# Mutating a nanobody against the Ligilactobacillus minor capsid protein

The target was the minor capsid protein from Ligilactobacillus: MMPLVSRKLCKQSISLLKESAKKDRFGKSVTTTTGTEIKNVLVQEQTIYSGTNDNRQVTANAVAFLFDKISSPMPQLDRHSVGKKIEYHGQQWTITNLVTNYYPTNPNKVFSYEIEVL

The starting nanobody, numbered sequentially like the target, was: QVQLQESGGGLVQAGGSLRLSCTASGRTSGIKVMGWFRQAPGKDREFVAAIIVRVGASDNAGSVKGRFTISRDNAKNTVYLQMNSLKPEDTAVYYCAAVHFYSMFEPGDYQYWGQGTQVTVSS

In silico complex, binder last:
Amino acid sequence: MMPLVSRKLCKQSISLLKESAKKDRFGKSVTTTTGTEIKNVLVQEQTIYSGTNDNRQVTANAVAFLFDKISSPMPQLDRHSVGKKIEYHGQQWTITNLVTNYYPTNPNKVFSYEIEVL
Amino acid sequence: QVQLQESGGGLVQAGGSLRLSCTASGRTSGIKVMGWFRQAPGKDREFVAAIIVRVGASDNAGSVKGRFTISRDNAKNTVYLQMNSLKPEDTAVYYCAAVHFYSMFEPGDYQYWGQGTQVTVSS
Repeated sequence: MMPLVSRKLCKQSISLLKESAKKDRFGKSVTTTTGTEIKNVLVQEQTIYSGTNDNRQVTANAVAFLFDKISSPMPQLDRHSVGKKIEYHGQQWTITNLVTNYYPTNPNKVFSYEIEVL
Repeated sequence: QVQLQESGGGLVQAGGSLRLSCTASGRTSGIKVMGWFRQAPGKDREFVAAIIVRVGASDNAGSVKGRFTISRDNAKNTVYLQMNSLKPEDTAVYYCAAVHFYSMFEPGDYQYWGQGTQVTVSS
């Protein structure tokens, strides 16, 4: 199967953030944040709504698309990624939803992620 | 499952403009990409433009870059192809297509097709 999405759409980068809590020598918790950079990502900033007409709410202000064989490295994400943070253009964003798409010809292999953030 | 209906084709003079519409009906919630293809007599169906329907990111064939723009109205389940600066070589049947996974370029990957609409560009 050819590249399914134009590589030219995927020119941005994000960092997946991981927080680690450590204690100092006085027992006080200190939080550190590290990031894993993912290159060749399509990020589209737009307001995403969900719910009914009367109860529509903003659920995202950006979506990051990761595509197998384009985005690198391709992370392993699941529903536990919701609530974690990414960094994009010097700003931190919270993951509010994750869509995982699989190859039609191999339903055990992830083709893409859509990471909804606020 | 999904029905696609094109409209907006017709006869237009070179240099003119035309806007094609394609409305999807049926089980549309899973559509990831919609696109336009065209087929001139004696030629294979060729890619014109496609859009990632969720966010409006799009790509065009090089031969129409700068002249054709694909867009989407999510509320109407409709995609548009705005065709400007039309040339006689743009004469073809234009087909709307849709697919439930992220594939933009290959006609063989698209699952649903409209009947096509004729665009004829005269000198």

All structures and binding effects described here were predicted by computation, and none was measured.

## Y102V

After Y102V, the predicted affinity for the target was much lower than that of the parent, here the starting nanobody. In CDR3, Y102 had rested against target F65, F67, F111 and E114 and hydrogen-bonded to E114. The variant had no reliable pose, suggesting that a short, branched valine could not replace a ring among these aromatic residues.

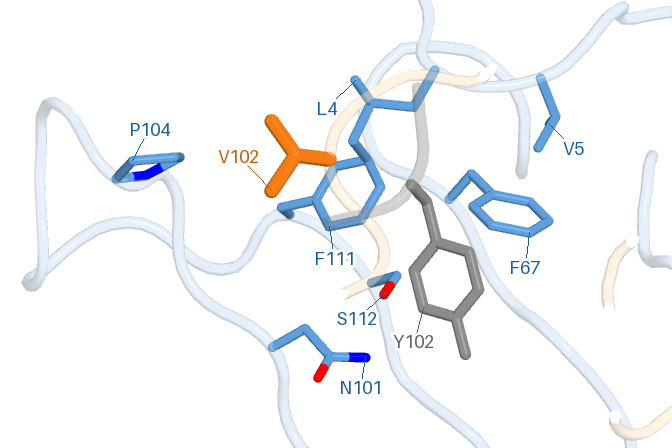
Y102V is shown near target F67 and F111, with the old side chain gray, the new one orange and target residues blue. These views use one predicted model apiece and draw its polar contacts as dashes; the text goes by what most predictions agree on, which may be fewer bonds.

## F101L+M104S

All told, the F101L+M104S variant was predicted to bind far more weakly. In the parent's CDR3, F101 touched target P104, while M104 lay against target V5 and L9 and formed a backbone-to-backbone hydrogen bond with L4. The variant could not be placed confidently. Lost hydrophobic surface was a plausible cause, though neither mutation was tested alone.

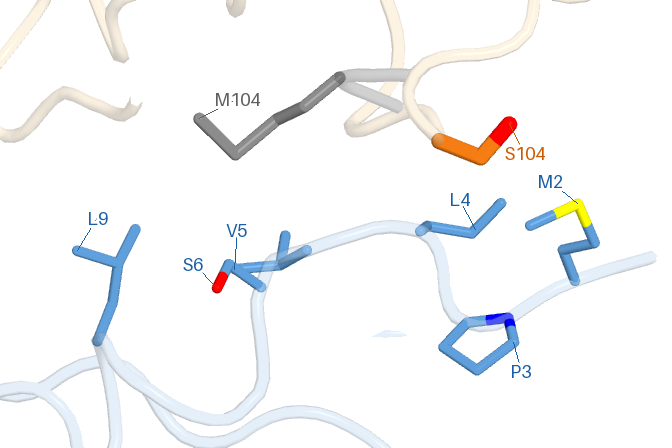
M104S is shown near target L4, V5 and L9, with the variant laid onto the parent's pose.

## V55H+S58I

In this binder, V55H+S58I reduced predicted binding. In CDR2, V55 had nestled against target Q44, Q46 and F65, whereas S58 only grazed target L9. The larger, more polar histidine may have fitted poorly, but with two mutations and no dependable pose, the cause stayed uncertain.

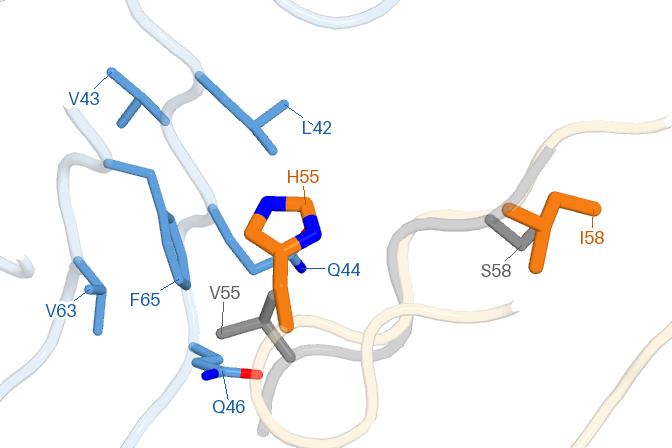
V55H+S58I is shown with target L42, Q44, Q46 and F65.

## V55F

After V55F, the computed affinity was much lower, and no convincing pose emerged. Phenylalanine kept this CDR2 position hydrophobic while enlarging it, so the space beside target Q44, Q46 and F65 was probably too tight for a ring.

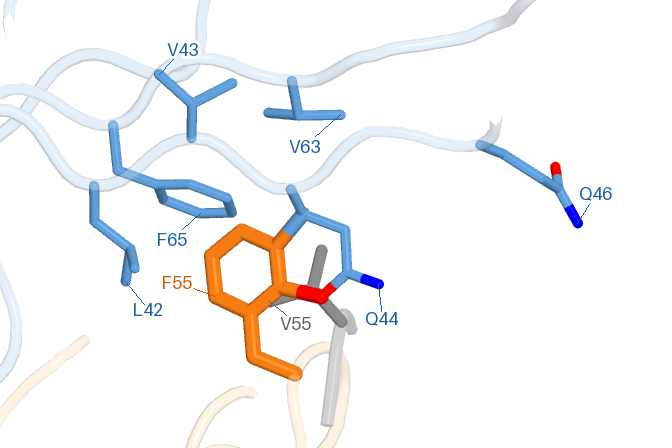
V55F is shown beside target Q44, Q46, V63 and F65.

## S58R+Y102E

Overall, the S58R+Y102E variant bound far more weakly in the prediction, and its placement was uncertain. Binder S58 had merely brushed target L9, but binder Y102 had occupied the target's F65, F67 and F111 patch. A glutamate there would lack the ring and bring negative charge near target E114. That was a likely penalty, although the arginine could also have contributed.

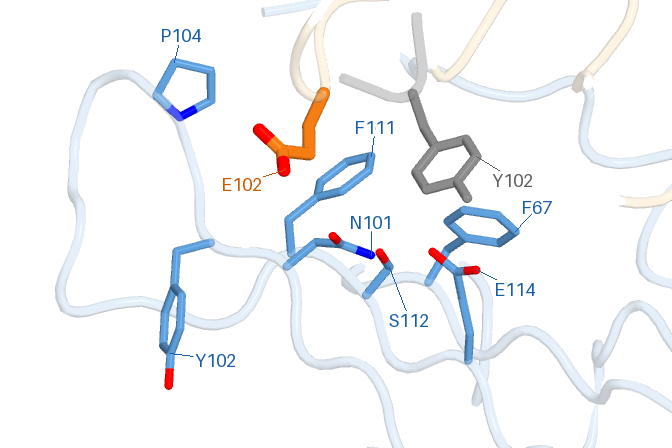
Y102E is shown near target F67, F111 and E114, with the variant overlaid on the parent's pose.

## R54K+Y102F

In this binder, R54K+Y102F boosted predicted binding, and the variant became the parent. In CDR2, K54 kept the arginine's salt bridges to target E114 and E116, but lost its packing against E116 and its backbone hydrogen bond to target Q46. Binder F102 retained the tyrosine's packing without the hydrogen bond to E114.

Elsewhere, K32 in CDR1 gained a salt bridge to target E114, and binder D59 stopped packing against target K8. Removing the hydroxyl may have freed E114 to pair with K32, but neither mutation could be credited alone.

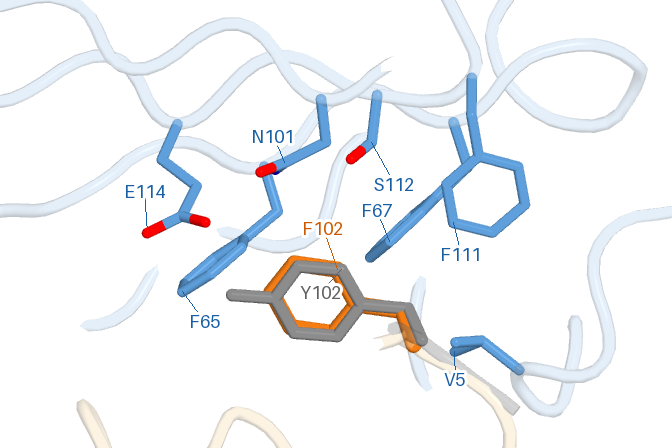
Y102F is shown among target F65, F67, F111 and E114.

## A57Q+F101M

After A57Q+F101M, the modelled affinity fell far below the new parent's. A57 in CDR2 had contacted target L42, and in this parent F101 reached target M1, P104 and F111. Without a trustworthy pose, the effect of adding a polar amide could not be separated from that of trading a rigid ring for a flexible chain.

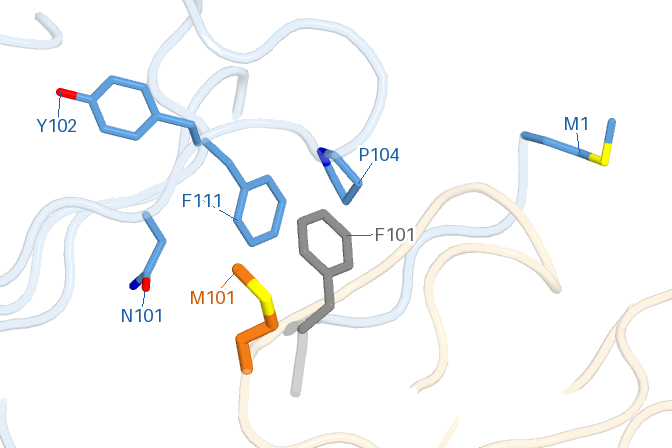
F101M is shown with target M1, P104 and F111.

## V55A

All told, the V55A variant was predicted to bind more strongly, and it became the parent. Valine had touched target Q44, V63 and F65, whereas alanine sat against L42 and F65. Binder A57 gained contact with target L9 and binder F101 with target L4, while binder I52 lost contact with F65. The smaller side chain seemingly let the loops settle differently, consistent with the poor showing of bulky residues here.

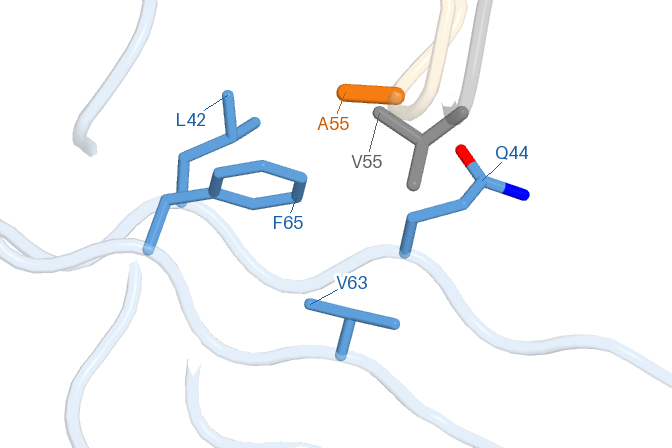
V55A is shown beside target L42, Q44, V63 and F65.

## K54L+F102Y

In this binder, K54L+F102Y reduced computed binding. Leucine preserved the contacts that K54 now made with target V63 and F65, but gave up the salt bridges to E114 and E116. Tyrosine kept the ring's packing and restored the hydrogen bond to target E114. That bond apparently did not make up for the lost charge pairing.

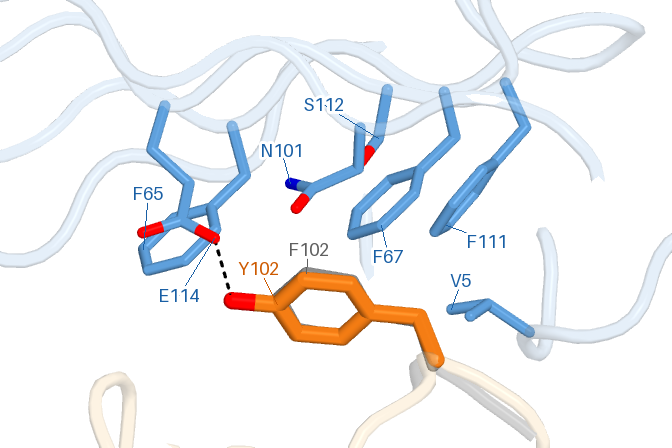
F102Y is shown among target F65, F67, F111 and E114.

## K32Y+F105M

After K32Y+F105M, the expected affinity was much lower, with no well-defined pose. Binder K32 had paired with target E114, and F105 in CDR3 had lain against target V5 and S6. Loss of the charge, loss of the ring at 105, or both could have been responsible.

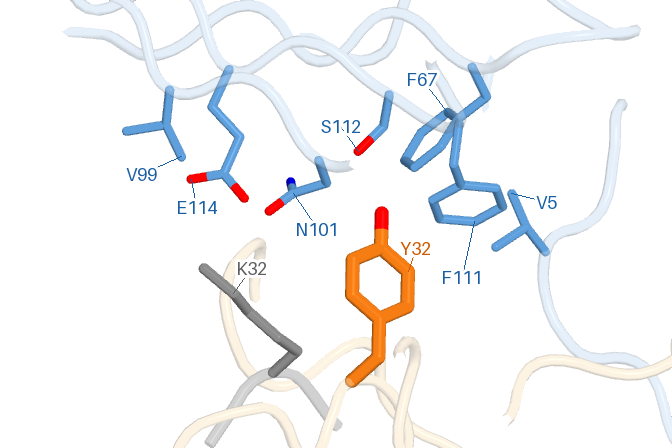
K32Y is shown near target V99, N101 and E114.

## F102N

The F102N variant was predicted to bind far more weakly and could not be positioned reliably. A small polar amide replaced the ring that had met target F65, F67, F111 and E114. Together with Y102V, this single mutation suggested that binder position 102 needed a broad aromatic surface.

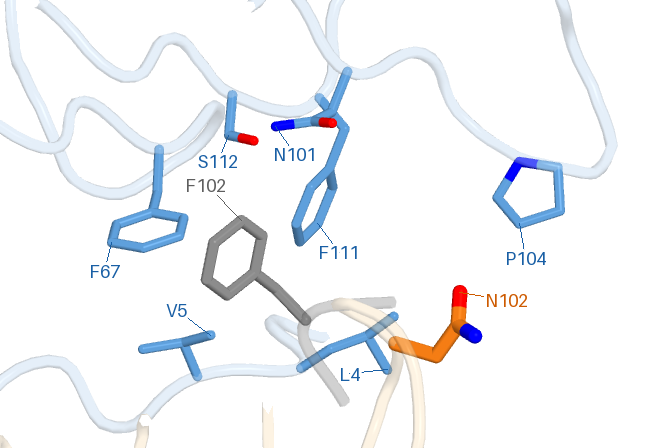
F102N is shown near target F67 and F111, with the variant superimposed on the parent's pose.

## S103F

In this binder, S103F reduced modelled binding. Serine and phenylalanine both touched target L4 from this CDR3 position. However, binder F101 lost contact with L4, and target V5 gained contact with binder F102 while losing F105. The added bulk may have displaced its neighbours in the loop.

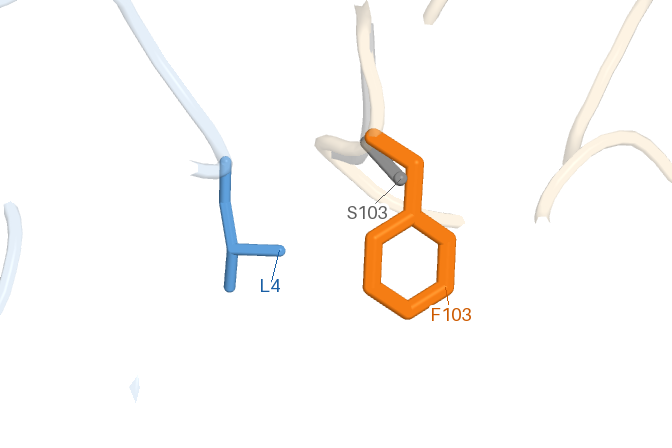
S103F is shown next to target L4.

## D59T+F101Y

After D59T+F101Y, the predicted affinity was lower. In the parent's CDR2, D59 hydrogen-bonded to target S6 and met K8 through both packing and a salt bridge, whereas threonine only skimmed S6. Binder Y101 kept target P104 but lost L4 and F111, and binder S103 also lost L4. Both sites shed contacts, so either mutation could have been costly.

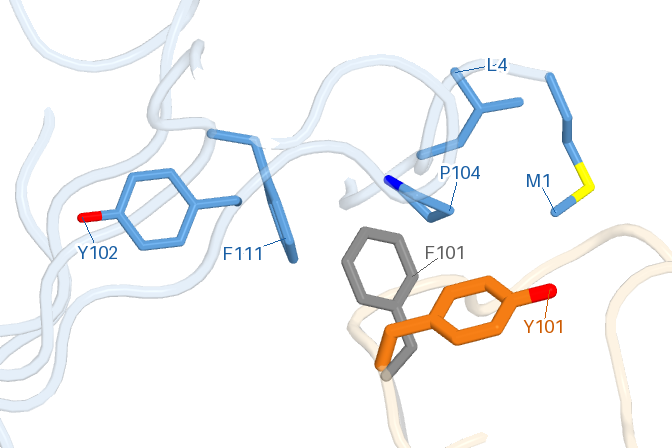
F101Y is shown with target L4, P104 and F111.

## A57K+E106Y

All told, the A57K+E106Y variant was computed to bind more strongly, and it became the parent. Binder K57 touched target L9 and L42 as alanine had, presumably through the hydrocarbon part of its side chain. In CDR3, E106 had made no lasting target contact, whereas Y106 lay against target L4. This added packing offered a plausible explanation, though the two mutations were never separated.

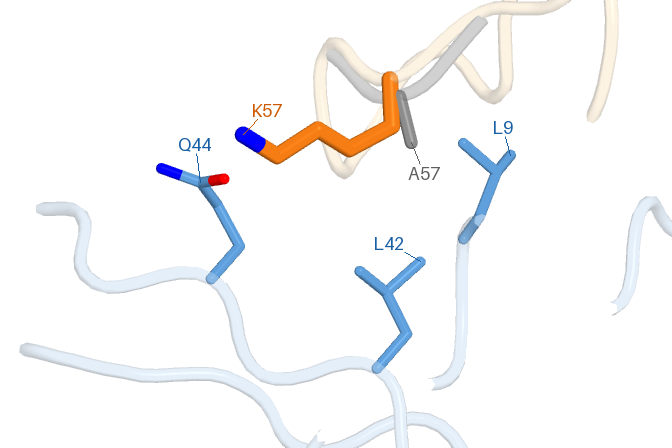
A57K is shown beside target L9, L42 and Q44.

## A55G

In this binder, A55G sharply reduced predicted binding and left no credible pose. Binder A55 had rested on target L42 and F65. Glycine removed its methyl group and may also have loosened CDR2, so the benefit of shrinking this residue appeared to stop at alanine.

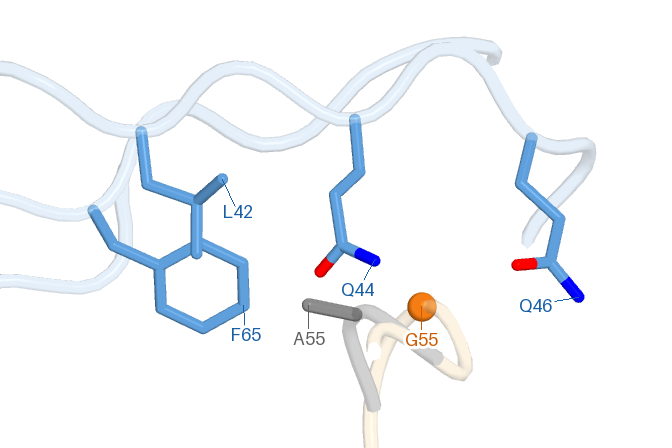
A55G is shown with target L42, Q44, Q46 and F65.

## The final design

The best design carried R54K+V55A+A57K+Y102F+E106Y. It was predicted to bind far more strongly than the starting nanobody, with a confidently modelled interface.

Its sequence was: QVQLQESGGGLVQAGGSLRLSCTASGRTSGIKVMGWFRQAPGKDREFVAAIIVKAGKSDNAGSVKGRFTISRDNAKNTVYLQMNSLKPEDTAVYYCAAVHFFSMFYPGDYQYWGQGTQVTVSS

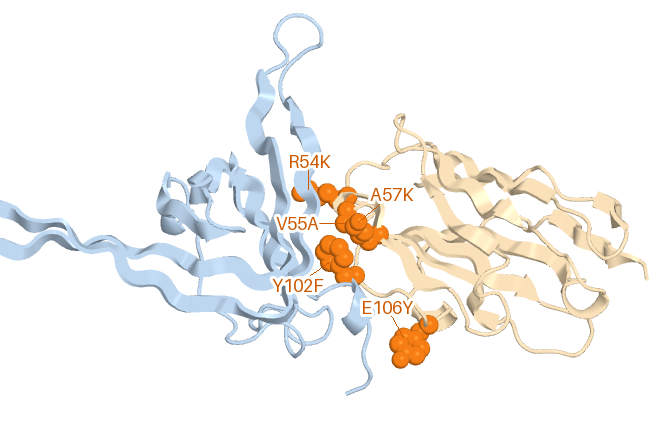
The final complex is shown with the target pale blue, the binder pale orange and the side chains that differ from the start as orange spheres.

## What this target wanted from a binder

The predictions favored an aromatic ring at binder position 102, against target F65, F67 and F111. They also favored complementary charges, with binder K32 at target E114, binder K54 at target E114 and E116, and binder D59 at target K8. At binder position 55, alanine suited target L42 and F65 best, while nearby position 57 accommodated alanine or lysine.

Along the target's N-terminal stretch, the favored CDR3 was largely hydrophobic. Binder F101, M104, F105 and Y106 gathered around target L4 and V5, with a small serine at 103 and a backbone hydrogen bond from M104. Support for those hydrophobic residues, as for the charges, came from contacts and paired mutations and was therefore less direct.

The clearest things to avoid, according to the predictions, were a small nonaromatic residue at binder position 102, either a ring or glycine at 55, and a bulky ring at 103. Every variant that removed one of the salt-bridging charges also fared worse.